Student: Which surface of the target does this binder cover?

Tutor: A mostly helical one, where exposed hydrophobic side chains lie beside patches of acidic residues. The target is a restriction system protein Mrr-like N-terminal domain-containing protein from Alphaproteobacteria, and the 66-residue minibinder lays two helices against it.

Student: Here is the target sequence: MVKGELRPNTQEDVEDVILTILHGRGTLTTAEINHSVRQRIRLVPADLERAAKRPNETKIDQIISNALQDRRRLCRDGLIERVDRGEFRITDKGRTYVSEQESMSKDASALHDELFPKEKGDD

And the starting binder: HLSPAERKARHKRGLKKLRKKKLKKYKAVIAAAKKAPKAQRQQVVKEGFAKVRKEMRKKMKKIMDQ

Structure prediction before any mutation:
Amino acid sequence: MVKGELRPNTQEDVEDVILTILHGRGTLTTAEINHSVRQRIRLVPADLERAAKRPNETKIDQIISNALQDRRRLCRDGLIERVDRGEFRITDKGRTYVSEQESMSKDASALHDELFPKEKGDD
Amino acid sequence: HLSPAERKARHKRGLKKLRKKKLKKYKAVIAAAKKAPKAQRQQVVKEGFAKVRKEMRKKMKKIMDQ
Repeated sequence: MVKGELRPNTQEDVEDVILTILHGRGTLTTAEINHSVRQRIRLVPADLERAAKRPNETKIDQIISNALQDRRRLCRDGLIERVDRGEFRITDKGRTYVSEQESMSKDASALHDELFPKEKGDD
Repeated sequence: HLSPAERKARHKRGLKKLRKKKLKKYKAVIAAAKKAPKAQRQQVVKEGFAKVRKEMRKKMKKIMDQ
């Protein structure tokens, strides 16, 4: 019954994960960001297919690299900034965005847990 | 126009209002899930919450761009 969980990760999903990673850490390289994203997201088979123009990269690698481009939402909207070649940090605007997003995620989790209490009866 | 500090304060007020609206939408999803058969409740919640999250990303961008 979990049909929607088979979709490839979107650019926006990856962007939000990058923000969370950088919020918890300082300046990170592109390689460190890629590694951290791959550890945190659920990878589906479509994410691991080879990129069309770069057969040595998977599609998720290309999505992560693209998300860090200057014209993309994170940099364009001022949520992160490039501090050197291949190095990024979150901005104050980005920190505000992540803090609100995390608060909203906590609200969602609390409501979910109210509906689906633990089977062990942990009240 | 607004100073940087005033703009930040407006963003915080807008985001606080958005959080309240988002919470109401999450509660509506939970209410709908309670009306569904028990076997389907997890899927109703997952789909409903995903839709709310997508909508909220758009609204947060709009607030933060002001």

How is each candidate judged?

Tutor: Structures and effects alike come from a model's prediction of the interface, with nothing measured in a lab. Each candidate is built on the working design, the best so far, and compared with it.

Student: What does L15I/K27M do, in the first helix?

Tutor: Predicted affinity decreases, so both changes are dropped. Originally, binder L15 rests against target E100 and binder K27 against target L111. The model cannot place the altered binder reliably, so there are no new contacts to interpret, and neither change can be singled out.

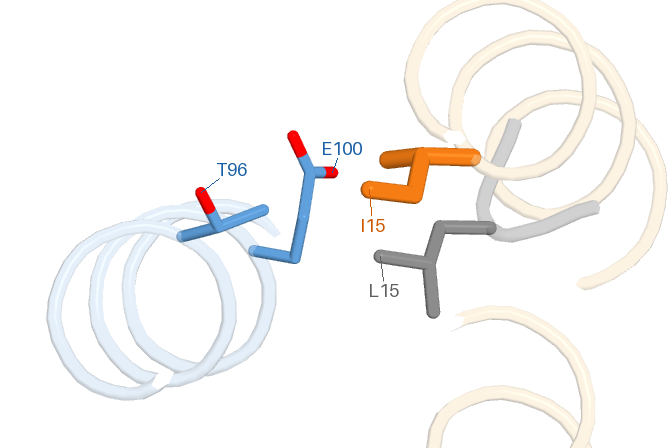
L15I beside target T96 and E100, with the old side chain gray, the new one orange and target residues blue. Dashes in these pictures mark polar contacts in a single prediction; only those that persist from model to model count as bonds in the text.

Student: And Q40R, in the second helix?

Tutor: Predicted binding is essentially unchanged. Neither glutamine nor arginine keeps a lasting contact with the target, so the added charge seems to have no partner. The binder keeps Q40.

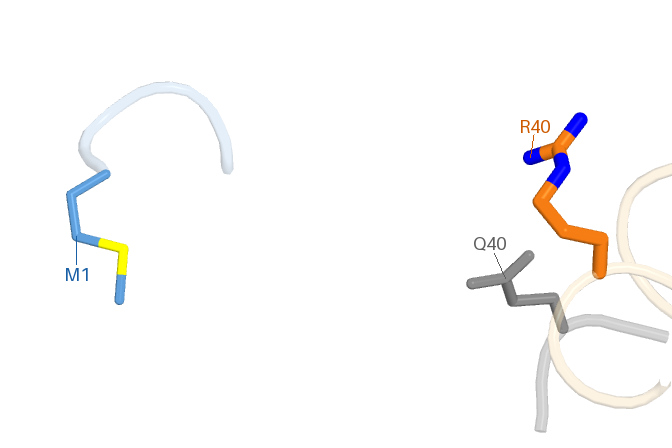
Q40R shown with target M1.

Student: What about M60F, further along that helix?

Tutor: Predicted affinity increases greatly, and this becomes the working design. Methionine lies against target Y97 and Q101, whereas phenylalanine meets K93, T96 and Y97. A broad, rigid ring plausibly fits this helical face better than a flexible chain. Binder R19 also switches its salt bridge from target D107 to E100.

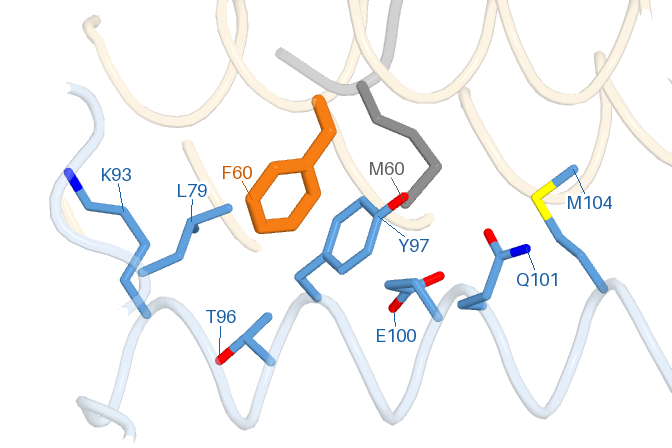
M60F among target K93, T96, Y97 and Q101.

Student: One turn back, how does M56I fare?

Tutor: It is predicted to destabilize the complex severely. Binder M56 spans target Y97, E100, Q101 and M104, while isoleucine reaches only M104. Both are hydrophobic, so the shorter, branched shape is the likely problem. Methionine stays.

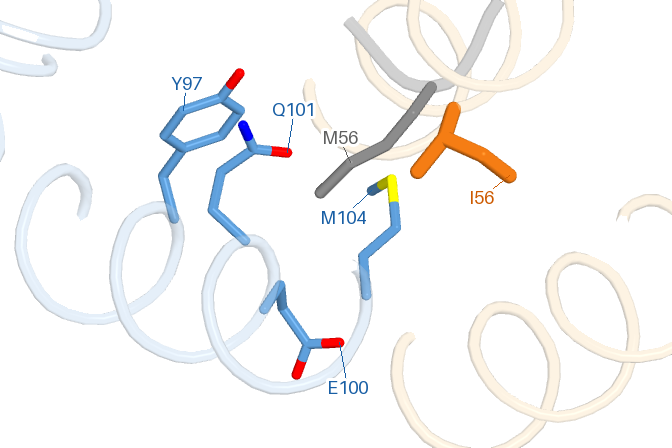
M56I with target Y97, E100, Q101 and M104.

Student: What happens with K46Q/F60L, both in the second helix?

Tutor: The pair is computed to be highly unfavorable and is discarded. At binder position 46, glutamine gives up lysine's faint contact with target E5. At 60, leucine touches target Y97 and E100 but loses K93 and T96. Losing the ring's coverage is a reasonable explanation, although this candidate does not separate the two changes.

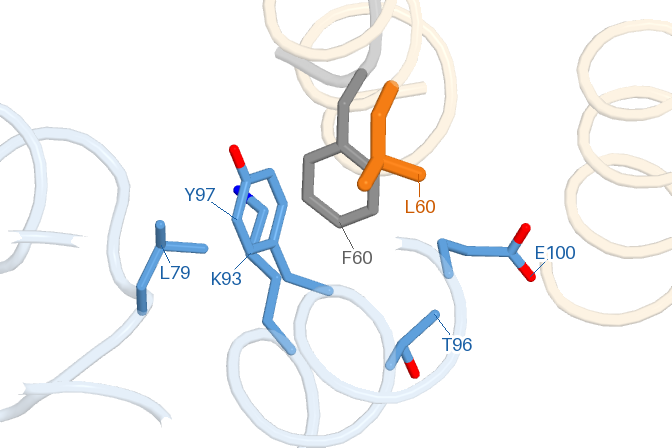
F60L amid target K93, T96, Y97 and E100.

Student: And the neighboring change K61T?

Tutor: That is predicted to diminish binding. Binder K61 both leans on target D77 and forms a salt bridge with it. Threonine still touches the aspartate but has no charge to pair with it, which probably accounts for the loss. The lysine is retained.

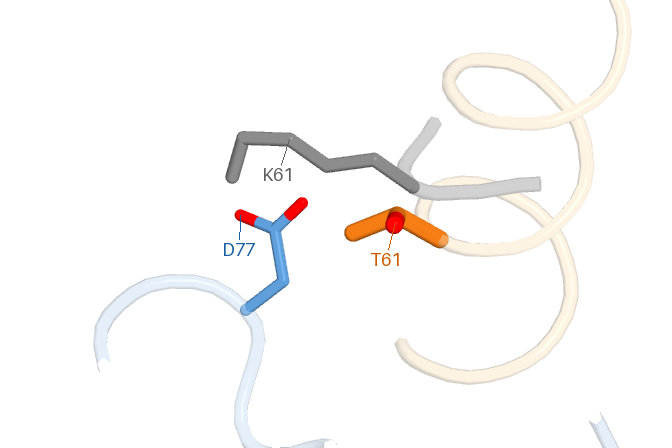
K61T next to target D77.

Student: Back in the first helix, what does K34L do?

Tutor: Predicted affinity decreases, so the binder keeps K34. Lysine and leucine both lie against target L115, and the contacts do not explain the difference. A hydrophobic partner is no guarantee that a more hydrophobic residue will help.

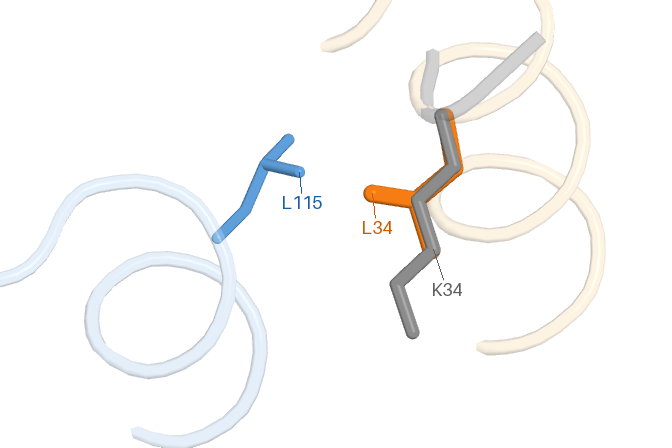
K34L beside target L115.

Student: How about Y26K, in the same helix?

Tutor: It is computed to be unfavorable and is set aside. Tyrosine covers target M104, A108 and L111, while lysine keeps only A108. That patch is nonpolar, so a charged residue covering less of it is presumably a poor match.

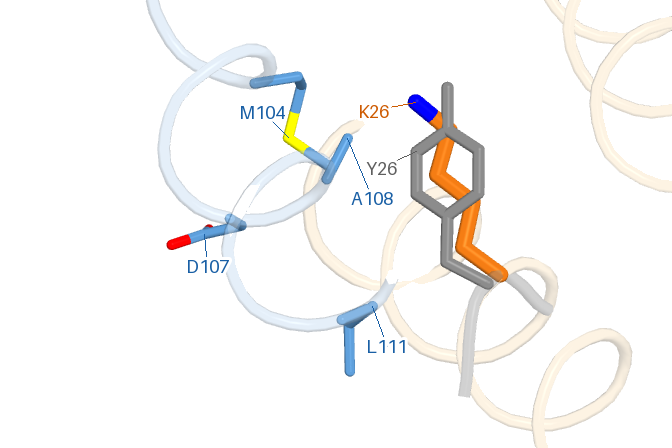
Y26K facing target M104, D107, A108 and L111.

Student: And Y26L?

Tutor: This change is predicted to boost binding, and it joins M60F in the working design. Leucine keeps target M104 and A108 and exchanges L111 for D107, while binder K22 gains a salt bridge to target E100. Taken with the lysine result, this suggests that a compact, nonpolar side chain suits the site.

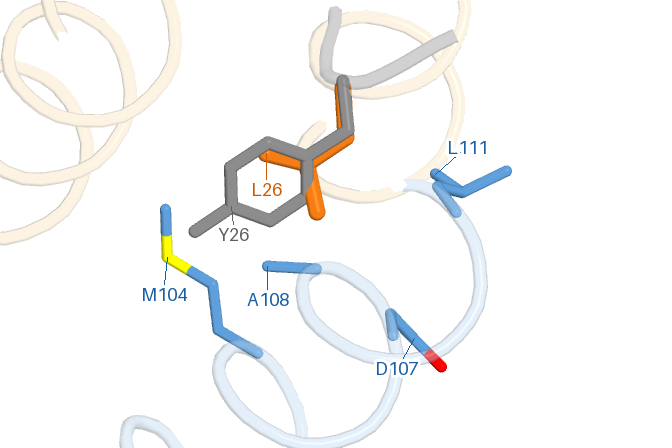
Y26L facing target M104, D107, A108 and L111.

Student: What comes of Q43R, in the second helix?

Tutor: It is computed to be about neutral and is not adopted. Neither residue engages the target consistently. Elsewhere, binder I30 picks up target L115 while binder L26 and V52 lose target M104, with no evident net effect.

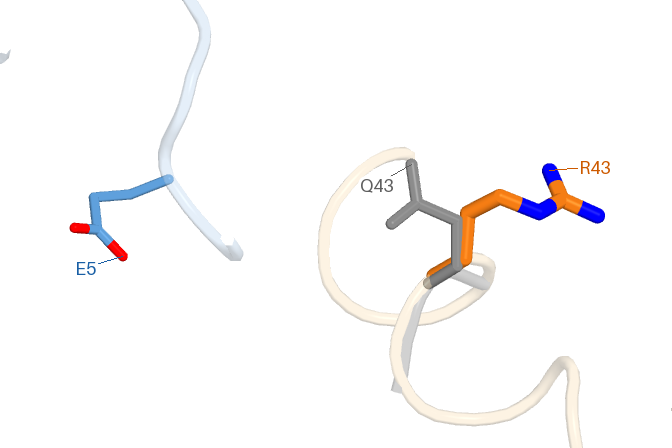
Q43R shown with target E5.

Student: And V45M/K46D, just beyond it?

Tutor: Predicted affinity stays about level, so the working design stands. Binder position 45 moves from target F116 to H112 and L115, and binder Q42 also loses F116. Aspartate at 46 removes a positive charge near target R7 and only grazes E5. Gains and losses may cancel, or each may matter little.

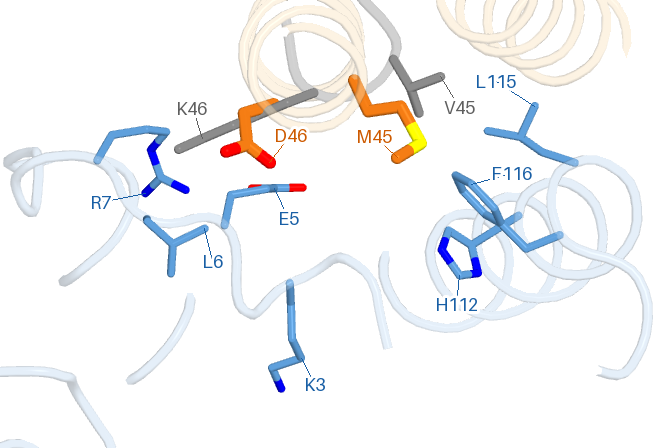
V45M/K46D with target E5, R7, H112, L115 and F116.

Student: What does A33F do, in the first helix?

Tutor: Predicted affinity decreases sharply, and alanine stays. It only brushes target L115, whereas phenylalanine presses against L115 and F116. However, binder R41 loses its contact with target F116. The bulky ring may disturb the existing arrangement, though the contacts hardly explain so large a penalty.

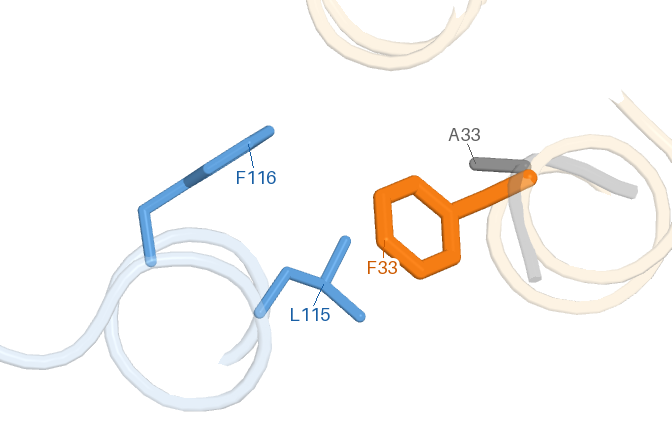
A33F beside target L115 and F116.

Student: Earlier in that helix, what about L15K?

Tutor: It is predicted to diminish binding greatly. Leucine rests on target E100, but lysine merely skims T96. Binder R19 loses its packing and salt bridge with E100, and binder K22 loses its hydrogen bond to that residue's backbone, engaging target S103 and D107 instead. Leucine, which is kept, seems to help seat this whole stretch of helix.

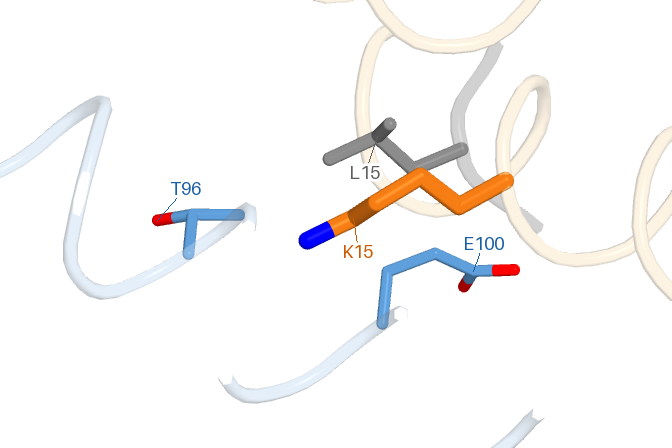
L15K near target T96 and E100.

Student: How does R53F/F60D fare, in the second helix?

Tutor: Together they are predicted to destabilize the complex, so neither is carried forward. Phenylalanine at binder position 53 keeps target M104 and adds S105 and A108. Aspartate at 60 gives up the ring's packing and puts a negative charge near target E100, and the salt bridge from binder K61 to target D77 disappears. Repulsion and lost packing are plausible causes, but the effect of R53F alone is unknown.

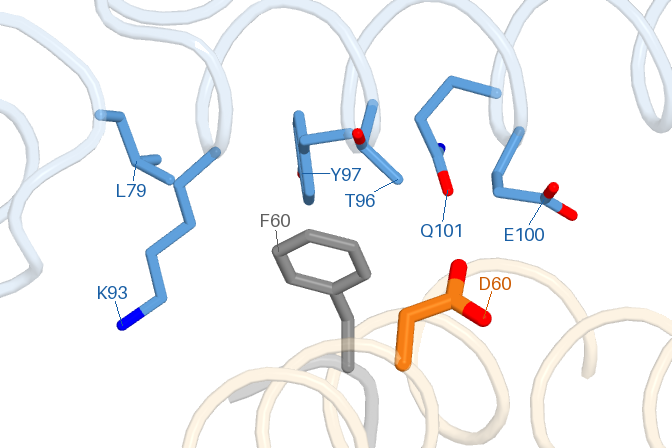
F60D among target K93, T96, Y97 and E100.

Student: And K22Y, in the first helix?

Tutor: There is little difference in predicted binding, and the change is left out. Tyrosine preserves the contact with target M104 but loses lysine's salt bridge and backbone hydrogen bond to target E100. Those polar links may be dispensable, or offset as binder I30 gains target L115.

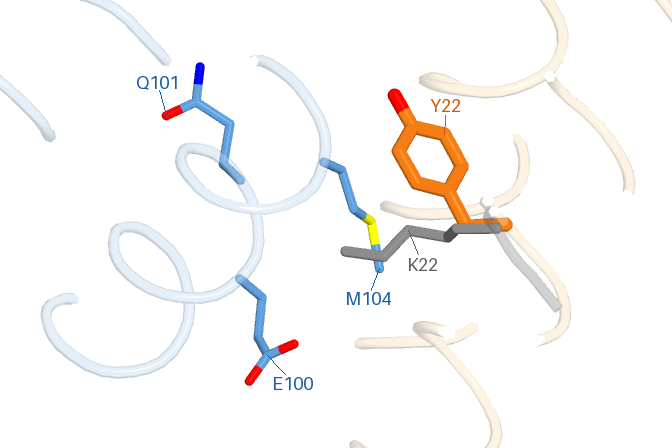
K22Y with target E100, Q101 and M104.

Student: What does the charge reversal R41E do, early in the second helix?

Tutor: Predicted affinity holds roughly steady, and arginine remains. Either side chain lies against target F116, which suggests that this contact uses the carbon portion of the chain and depends little on the charge at its tip.

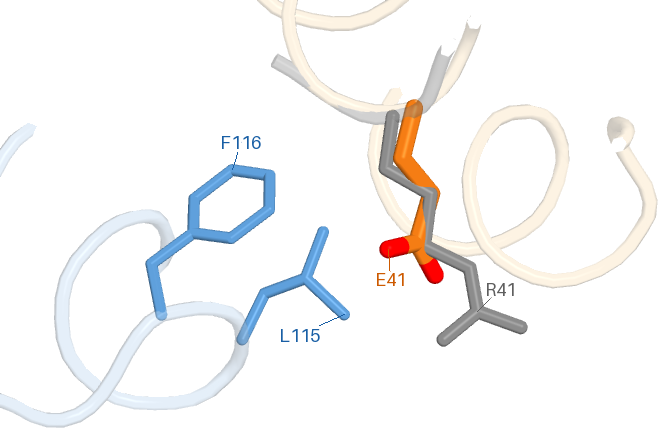
R41E next to target L115 and F116.

Student: What about V52F, midway along that helix?

Tutor: The change is computed to be unfavorable, so valine stays. Both residues contact target M104, and the larger ring finds no new partner. Binder R53 also ends up near target R7, so the extra bulk may bring two positive charges together.

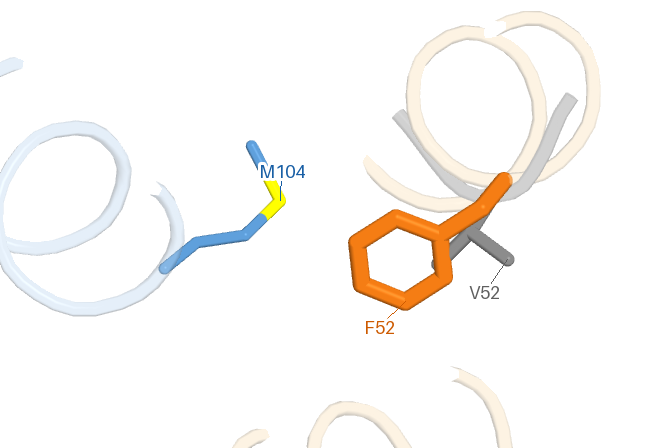
V52F beside target M104.

Student: And L23K, in the first helix?

Tutor: Predicted binding is much the same, and leucine is retained. Both side chains lie against target D107, but lysine forms no salt bridge with it despite the opposite charge. Binder L26 and V52 lose contact with target M104 at no apparent net cost.

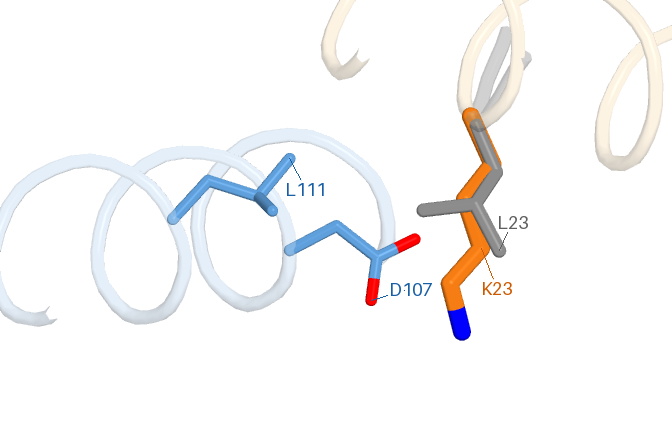
L23K near target D107 and L111.

Student: What happens with K22S/K46N, one change in each helix?

Tutor: The pair is predicted to stabilize the complex, and both enter the working design. Serine gives up lysine's links to target E100 and only just reaches M104. Asparagine removes the positive charge near target R7 and lightly touches V2, K3, E5 and R7. New hydrogen bonds join binder R19 to target S99 and binder Q42 to target H112, while binder I30 gains target L115 and binder L26 loses target M104. Relief of repulsion may contribute, but the candidates containing K46Q and K46D also remove that charge without improving, so neither change can take the credit alone.

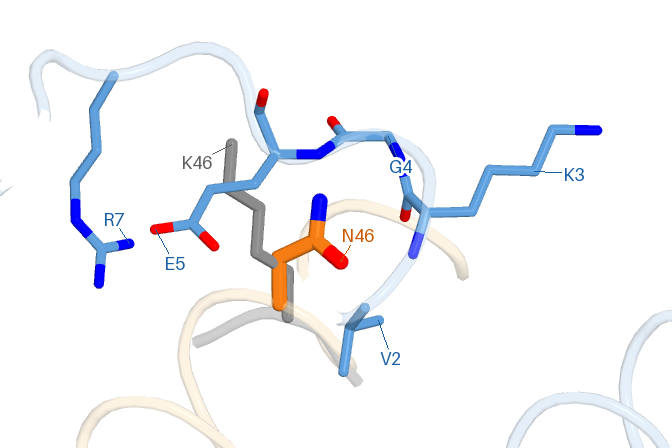
K46N with target V2, K3, E5 and R7.

Student: Which design comes out best overall?

Tutor: The one carrying K22S/Y26L/K46N/M60F. Its predicted affinity is far above that of the starting binder, and its interface is modelled with confidence. Its sequence is: HLSPAERKARHKRGLKKLRKKSLKKLKAVIAAAKKAPKAQRQQVVNEGFAKVRKEMRKKFKKIMDQ

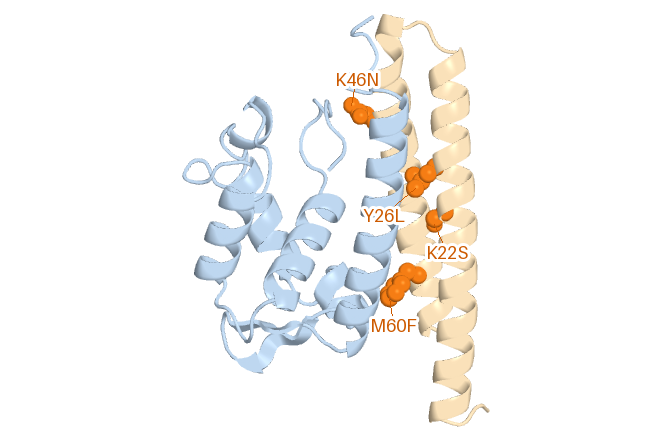
The whole final complex, with the target pale blue, the binder pale orange and the side chains of K22S/Y26L/K46N/M60F as orange spheres.

Student: So what does this target want from a binder?

Tutor: The predictions favor nonpolar side chains of particular shapes along the target helix that starts around K93. On the binder, that means an aromatic ring at 60 against target K93, T96, Y97 and E100, a long methionine at 56 reaching target Y97, Q101 and M104, and leucines at 15 and 26, against target E100 and A108 respectively.

Around these, they favor positive residues that form salt bridges, most clearly binder K61 with target D77. Binder R19 pairs with target E100, binder R53 with target D13, and binder R57 with target D13 and D16, though none of these arginines is changed on its own. Small, neutral polar residues at binder positions 22 and 46 are favored as a pair, while 23, 40, 41 and 43 tolerate the changes tried.

On the binder, the predictions argue against aromatic bulk at 33 or 52, lysine at 15 or 26, leucine at 34, shortening 56 to isoleucine, and giving up either the ring at 60 or the charge at 61.